# A minibinder against an HxlR-type helix-turn-helix protein

The binder covered a surface of the target, a bacterial HTH hxlR-type domain-containing protein, that ran from arginine-bearing helices across a pair of strands to the loop between those strands. The helices offered positive charges, hydrogen-bonding groups and a phenylalanine, while the strands and loop offered a largely nonpolar patch rich in valine and proline.

Target sequence: MVNEAADDSEICCPSRLVLDRIGDKWSVLIVLNLGDGPKRFSELRGVLHHVTPKVLTYTLRGMERDGLLTRTVFAEVPPRVEYELTPLGHSLRPVMEPITTWAEEHVDEVLSLRKAHDTRSADEFAG

Starting minibinder, 63 residues: MTRLEELKAKARELYKQYKEAYKAGDQKGIEKVVDAVIDLAAETDEFDLDDMFGLMYAYYPNQ

In silico complex, binder last:
């Protein structure tokens, strides 16, 4: 009998996979910006400042794979593609909103404390 | 120009595939072509999905 239960390094805590998604800023921003309805790729790109088409594509595909949104292809000429939150994706919004609110409310304090830390380290180095 | 000409050639082929699926009412075929367009757009890291649809239509406006 072998005591070699499968190494759990790859499948350790399933909820961590979801937390990784929650911790991805582009995924958070996409959930929040789809809260009021479906959007086209270019509409998302327009509100997600500095996101590249490659990063947005991979993020949307990951979110689709995770069941947080769906892609709908309308058979038109040219085709129209929209992304929309699933019920699961919508359920994530009230979880993410307090996190972003906290970040917005405390960013100045965090930056101030970071500056103080960096200044103290520089003063100790200079002597 | 060679890079843009290569992109246009790939877009032209994808549009032919789209047109066949569209005329056949083949929704799965349409979605497969859209996936390929998404991949092509991502490779450029400059043109997005909607840009690629515009390029496909402008180059081959006939159905």
């Amino acid at each position: 009998m072998v005591n070699e239960a499968a190494d759990d390094s790859e499948i350790c805590c399933p909820s961590r996979l979801v937390l990784d998604r929650i911790g991805d800023k582009w995924s958070v921003l996409i959930v929040l910006n789809l809260g009021d309805g479906p959007k086209r790729f270019s509409e998302l790109r327009g509100v997600l400042h500095h996101v590249t088409p490659k990063v947005l594509t991979y993020t949307l595909r990951g979110m689709e794979r995770d069941g947080l949104l769906t892609r709908t292809v309308f058979a038109e000429v040219p085709p129209r593609v929209e992304y929309e939150l699933t019920p699961l994706g919508h359920s994530l919004r009230p979880v993410m909103e307090p996190i972003t609110t906290w970040a917005e409310e405390h960013v100045d304090e965090v930056l101030s404390l970071r500056k103080a830390h960096d200044t103290r380290s520089a003063d100790e180095f200079a002597g | 120009m060679t890079r843009l000409e290569e992109l246009k050639a790939k877009a032209r082929e994808l549009y032919k595939q789209y047109k066949e699926a569209y005329k056949a009412g083949d929704q799965k075929g349409i979605e497969k072509v859209v996936d390929a367009v998404i991949d092509l757009a991502a490779e450029t890291d400059e043109f997005d999905l909607d840009d690629m649809f515009g390029l496909m239509y402008a180059y081959y406006p006939n159905q």

All structures and outcomes described here came from computational prediction, and none from an assay.

The binder's first helix lay against the target's loop at A75 to P79. Its second helix crossed target V73, R71, R61 and T57. The following loop and third helix met target F41, S42, R45 and T52 to K54, then reached back to V81 and P79. Each trial was made on the running best, initially the starting design, and its substitutions were carried forward only if the prediction improved.

## The acidic turn into the third helix and the strand contacts

Upon D51Y in trial 1, the complex was predicted to form about as readily as before. Binder D51, in the third helix, had made a salt bridge with target R45, whereas tyrosine found no lasting partner. Binder D48 also lost its contact with target P53. Both interactions appeared dispensable, the salt bridge perhaps because D48 still paired with the same arginine.

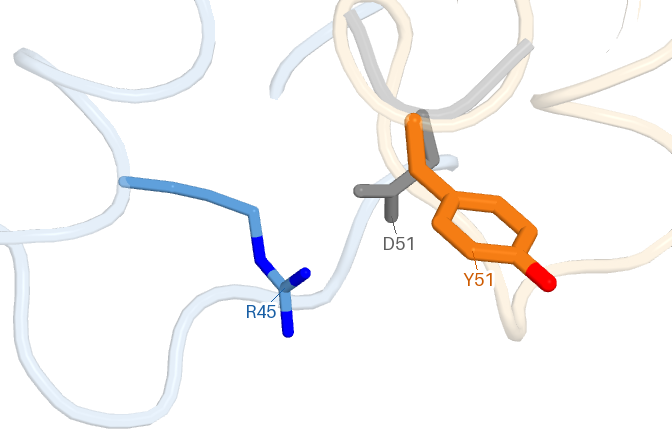
D51Y beside target R45, with the old side chain in gray, the new one in orange and the target in blue. In every panel, a dashed line is a polar contact in that particular model; the description keeps to bonds found in a majority of the models.

In trial 2, the binder with D48E was predicted to underperform the running best. From the loop before the third helix, D48 had rested against target F41, R45 and P53. Glutamate kept the packing and salt bridge with R45 but left the other two, while binder L49 lost target V81 and binder D51 lost its salt bridge. Since the charge was unchanged, the extra methylene probably spoiled a close fit.

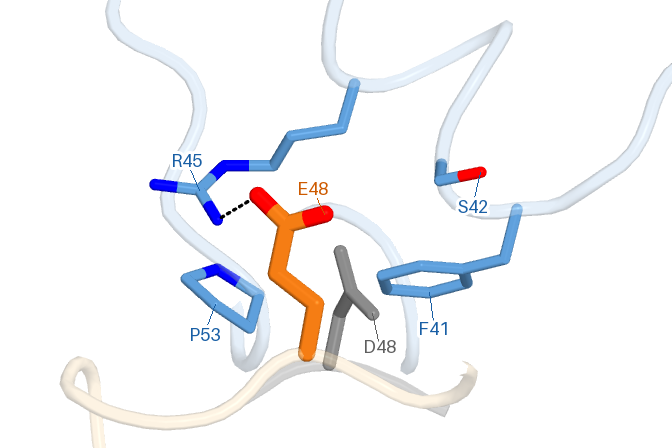
D48E with target F41, S42, R45 and P53.

Trial 3 combined D48E, L49V, D50Y and F53I, which severely compromised predicted affinity. Binder L49 had contacted target F41 and V81, binder D50 had hydrogen-bonded to target S42, and binder F53 had covered target P79 and V81. The variant could not be placed reliably on the target, so its contacts were unknown and the loss could not be apportioned, although D48E had already been unfavorable alone.

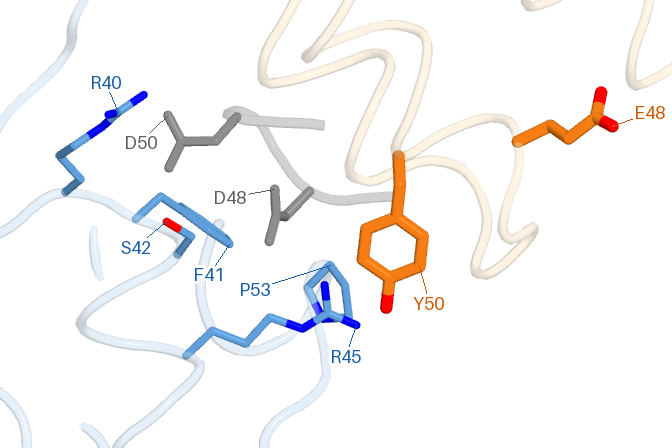
D50Y and D48E, with the variant laid onto the earlier design's pose, near target R40, F41, S42, R45 and P53.

Predicted binding with V34T worsened in trial 4. Both valine and threonine at this second-helix position lay against target V73, so the contacts alone did not explain the result. The two are similar in shape, but threonine replaces a methyl group with a hydroxyl, which may have been costly to bury beside a nonpolar side chain.

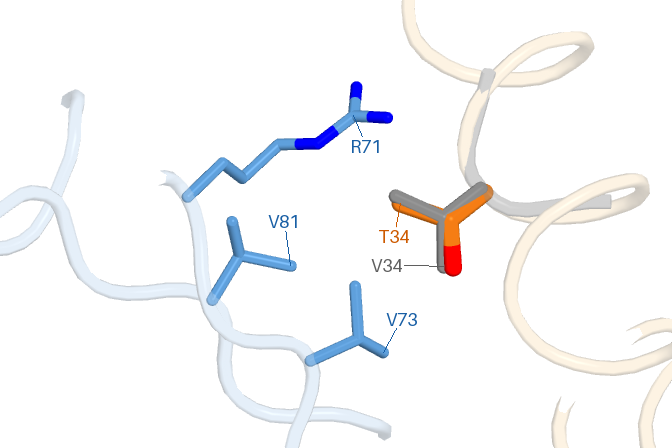
V34T with target R71, V73 and V81.

Trial 5 introduced D50W, and the complex was predicted to be looser than that of the running best. Binder D50, near the start of the third helix, had hydrogen-bonded to both the side chain and the backbone of target S42. No dependable arrangement emerged for the variant. A bulky indole plausibly could not stand in for a small carboxylate that accepted those bonds.

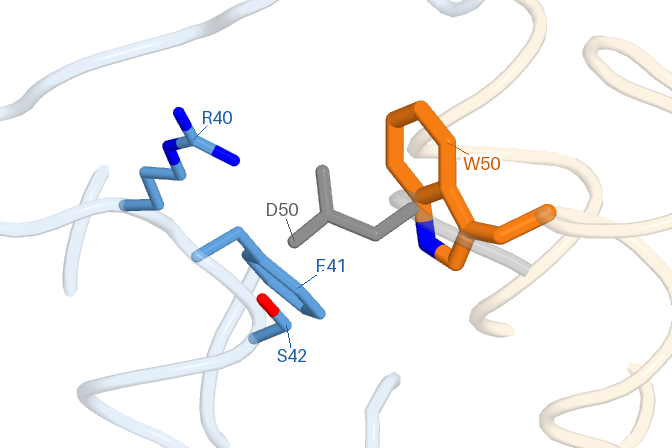
D50W beside target R40, F41 and S42.

When D48Q was assessed in trial 6, the binder fell below the running best in the prediction. Glutamine still touched target F41 and R45 but, being neutral, formed no salt bridge. Binder D50 lost its packing and backbone hydrogen bond with target S42, and binder I38 lost target R61. Together with D48E, this suggested that a longer side chain here disturbed neighboring contacts whether or not it was charged.

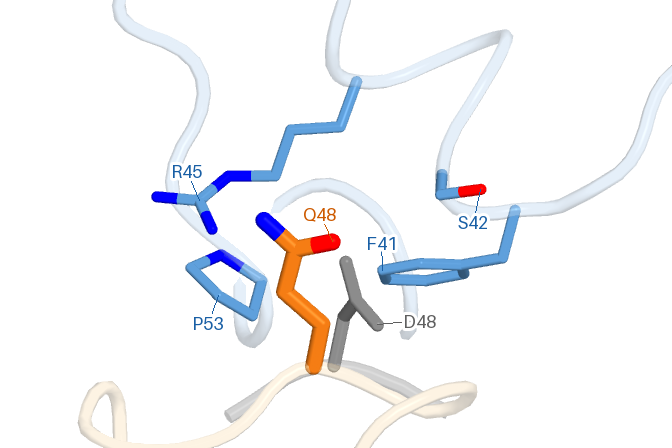
D48Q among target F41, S42, R45 and P53.

Upon E31L in trial 7, the modelled complex formed about as readily as before. Leucine lay against target V73 just as the second-helix glutamate had, suggesting that this contact needed only the side chain's carbon atoms. The hydrogen bond from binder Q27 to that valine's backbone disappeared, as did the salt bridge from binder D35 to target R61 and the contact of binder D48 with target P53, without an evident net cost.

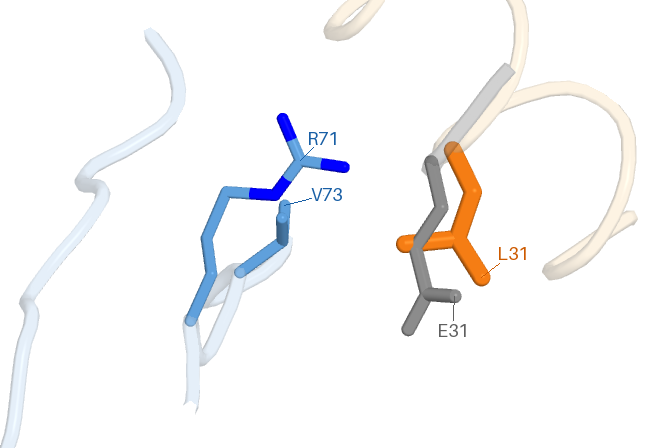
E31L beside target R71 and V73.

In trial 8, the binder with F47T was computed to underperform the running best. This loop position only grazed target P53 with either residue. Binder D48 lost P53 and binder D51 lost its salt bridge to target R45, but the same losses had been tolerated in trial 1. The phenyl ring may instead have supported the binder's own loop, a role that interface contacts would not reveal.

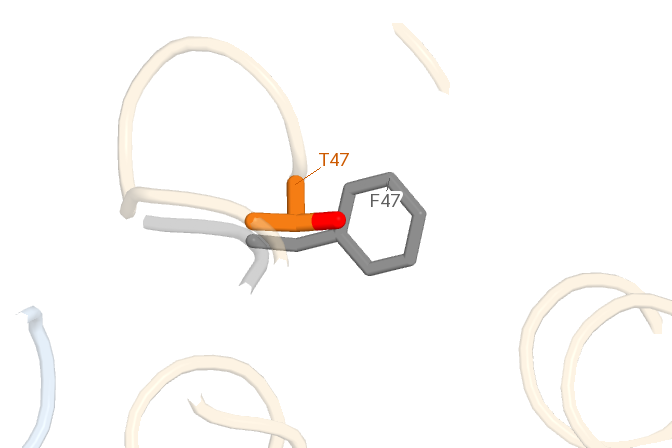
F47T, with no target residue close enough to be drawn.

## The center of the interface and its flanking loops

Trial 9 combined Y15V, I38W, D48Y and L49W, which compromised predicted affinity. Binder position 15 gave up a glancing contact with target V77. In the second helix, I38 had touched target T57, R61 and R71; tryptophan left R61, reached F41 and Y83, and hydrogen-bonded to the latter. Binder Y48 lacked the aspartate's contact with target F41 and its salt bridge to R45, while binder W49 merely brushed target F41 and P53, where leucine had sat against F41 and V81. Binder D35 also lost its bonds to target R61, and binder A42 left target T57. The new contacts apparently did not repay these losses.

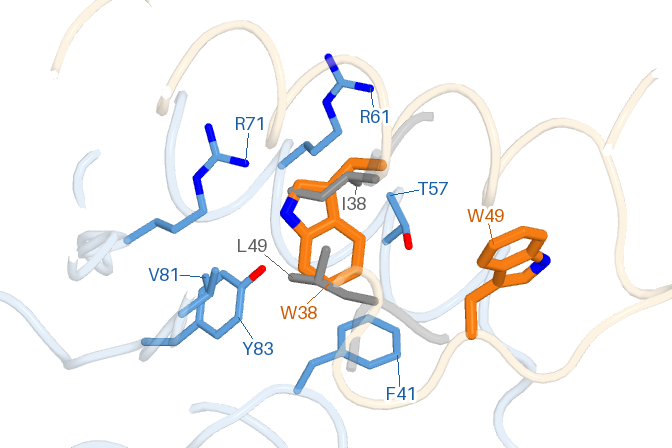
I38W and L49W with target F41, T57, R61, R71, V81 and Y83.

Predicted binding with Y15F, Y18E, Y22N and D45Y held in trial 10. In the first helix, F15 made no persistent contact, and E18 kept target P79 but lost E76. Binder N22 gave up the tyrosine's packing against target A75 and V77 and took over hydrogen bonding to the E76 backbone. In the binder's loop, Y45 lost the aspartate's hydrogen bonds to target T52 and K54 and only skimmed R45 and P53. The second helix lost packing against target T57, R61 and R71 but gained it against P79, V81 and K54, so the even result may have reflected compensation.

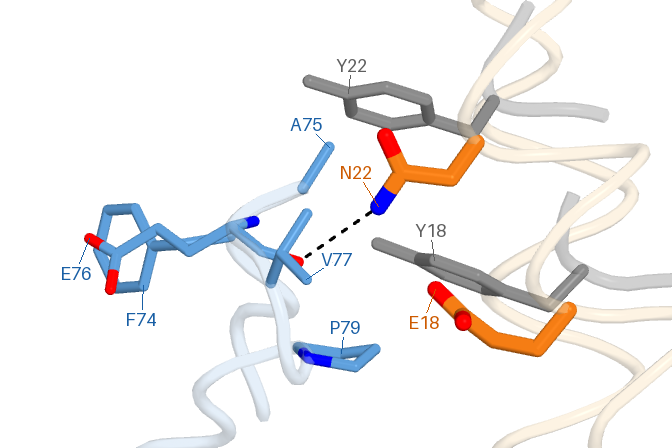
Y18E and Y22N beside target F74, A75, E76, V77 and P79.

Trial 11 introduced E31A, D45E, D48S and F53A, and binding was expected to be far looser than that of the running best. The substitutions shortened side chains that had met target V73, R45 and P79, and lengthened the one bonded to target T52 and K54. The variant had no trustworthy placement. Weakening several parts of the interface at once was a plausible cause, but no single substitution could be blamed.

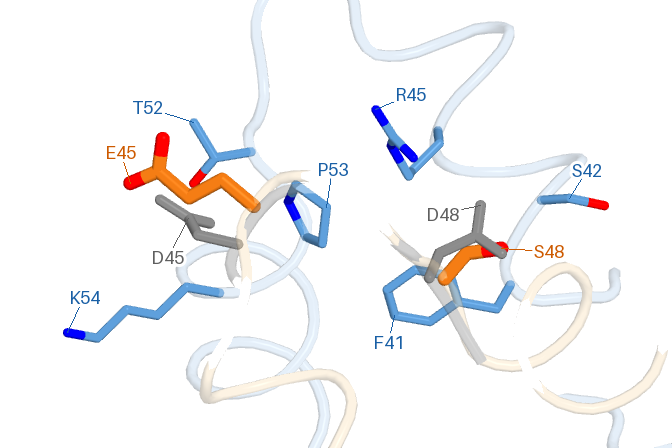
D48S and D45E with target F41, S42, R45, T52, P53 and K54.

When T2S, K19W, F53L and G54L were assessed in trial 12, the binder was predicted to outperform the running best. Binder positions 2 and 54 had no regular target contact before or after, while W19 in the first helix newly brushed target V77. Binder L53 kept target P79 but not V81, and the two contacts lost in trial 1 were lost again.

These contacts did not readily explain the gain. Leucine favors a helix more than glycine does, and tryptophan could have added nonpolar cover for the target's loop, but neither idea was tested alone. All four substitutions were carried forward.

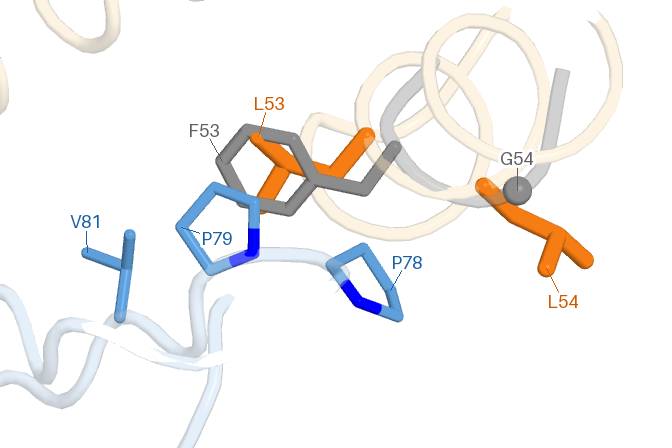
F53L and G54L near target P78, P79 and V81.

## The helical framework and the arginine-rich face

Upon L7I in trial 13, the complex was predicted to form about as readily as that of the new running best. Neither side chain at this first-helix position engaged the target steadily. Binder D50 gained a contact with target R40 without apparent benefit, and L7 was retained.

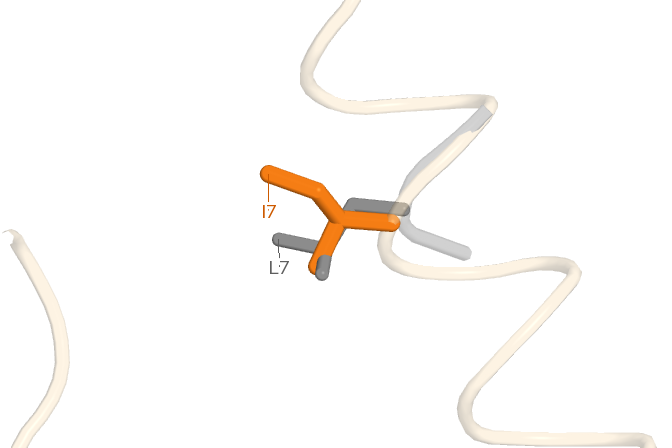
L7I, with no target residue near enough to be shown.

In trial 14, the binder with D48E was predicted to underperform the running best, as in the earlier background. Here the aspartate had rested against target F41, S42 and R45. Glutamate kept the salt bridge to R45 but no longer packed against it. Binder D50 gained packing and a salt bridge with target R40, which did not rescue the variant. The repeated result strengthened the inference that position 48 suited aspartate's shorter reach.

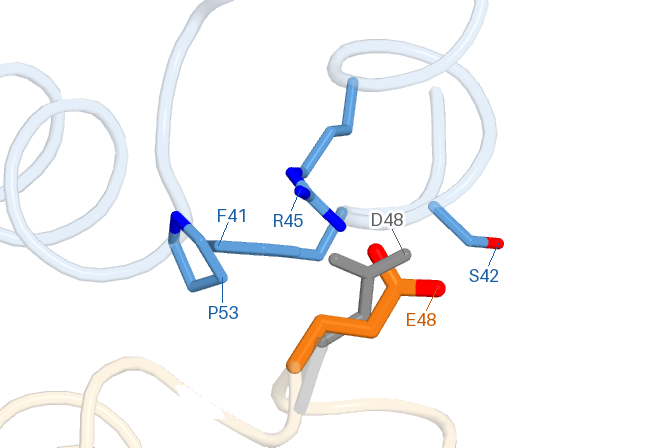
D48E beside target F41, S42, R45 and P53.

Trial 15 combined D39N, F47M, D50E and M56L, which greatly compromised modelled affinity. Binder N39 reduced a salt bridge with target R61 to a hydrogen bond, and M47 grazed target P53 as phenylalanine had. Binder E50 bonded to the backbone of target F41 and S42 but lost the serine's hydroxyl, and binder L56 lost the methionine's contact with target P79. Packing was also lost between binder I38, D48 and Y57 and target R61, R45 and P78, respectively. Each substitution was chemically mild, but their costs may have accumulated.

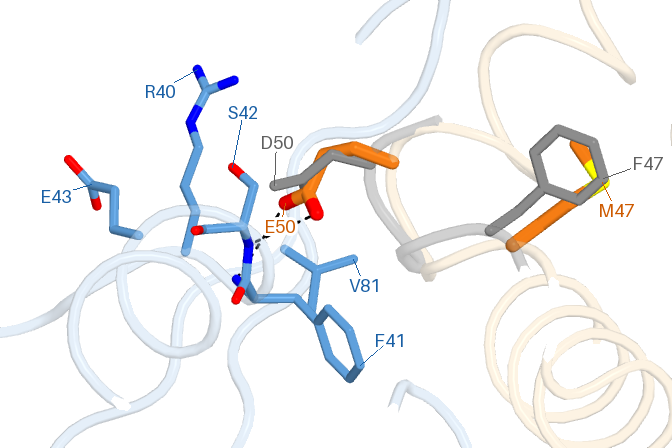
D50E and F47M with target R40, F41, S42, E43 and V81.

Predicted binding with Q27T, D39Q, D45R and Y57S worsened sharply in trial 16. Binder T27 no longer bonded to the backbone of target V73, and binder E31 also left that residue. Target R61 lost its salt bridges to binder D35 and D39, receiving a hydrogen bond from Q39 instead. The arginine at binder position 45 lost the bonds to target T52 and K54 and scarcely reached P53, while binder S57 kept target P78 but not V77. Removing two acids and adding a base probably suited this positive surface poorly, although charge could not be separated from the lost packing.

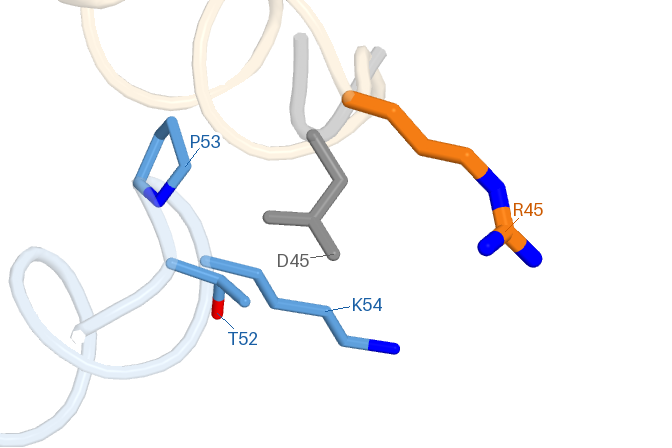
D45R near target T52, P53 and K54.

Trial 17 introduced L49F, and the complex was predicted to be far looser than that of the running best. Phenylalanine touched target F41 and V81, just as leucine had. Binder D45 lost its packing against target K54, while binder I38 gained target T57 and binder D50 gained a salt bridge to target R40. These shifts did not account for so large a decline. The site probably had limited room for a rigid aromatic ring, a reading consistent with tryptophan's marginal contact there in trial 9.

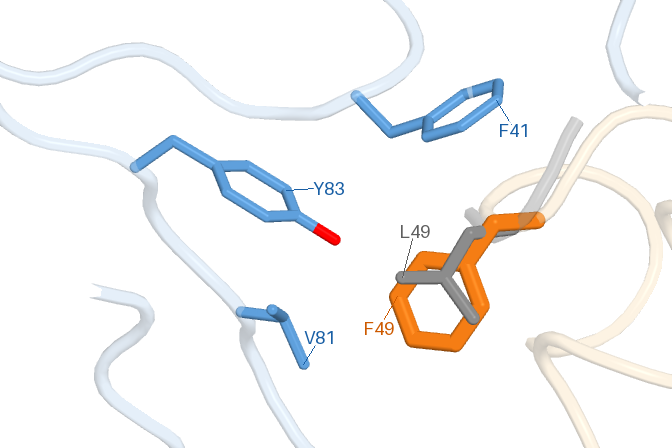
L49F with target F41, V81 and Y83.

When P61H was assessed in trial 18, the binder outperformed the running best in the prediction. Neither residue, near the end of the third helix, held a contact with the target. Binder D50 gained packing against target R40, but that had brought no benefit in trial 13. Because proline lacks the amide hydrogen used in helical bonding, its replacement may have steadied the helix. The substitution was carried forward.

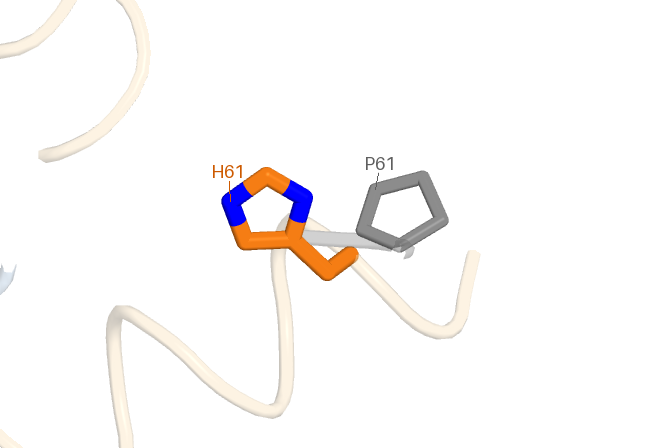
P61H, with no target residue within drawing range.

## The whole interface

The best design overall came from trial 18 and carried T2S, K19W, F53L, G54L and P61H. It was predicted to bind far better than the starting design, with a confidently modelled interface in which binder W19 now rested against target V77.

Final sequence: MSRLEELKAKARELYKQYWEAYKAGDQKGIEKVVDAVIDLAAETDEFDLDDMLLLMYAYYHNQ

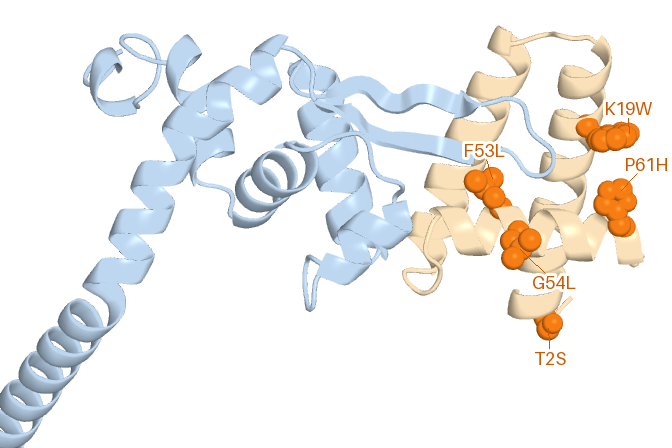
The final complex, with the target in pale blue, the binder in pale orange and the side chains that differ from the start as orange spheres.

The predictions favored a closely fitted aspartate, leucine, aspartate motif at binder positions 48 to 50. D48 paired with target R45, L49 lay against target F41 and V81, and D50 bonded to target S42 and, in the final design, R40. Single substitutions argued against glutamate or glutamine at 48, tryptophan at 50 and especially phenylalanine at 49. They also favored nonpolar V34 and F47 over threonine.

Along the target's basic face, the favored designs kept binder D35 and D39 against target R61, with D35 and I38 also meeting target R71, and binder D45 bonded to target T52 and K54. The evidence for these residues came only from combined substitutions, and D45 was replaced once without net cost. The target's loop was covered by the aromatic and aliphatic side chains of binder Y18, W19, Y22, L53 and Y57, although positions 18 and 22 tolerated polar residues in one combination. Binder positions 7, 31 and 51 each tolerated a single substitution.

Overall, the predictions favored keeping the short acids and the fit of the leucine between them, and avoiding extra bulk there or a shift toward positive charge. Both gains included replacing a glycine or proline in the third helix, which suggested, without isolating the cause, that helix-compatible residues behind the interface were also favored.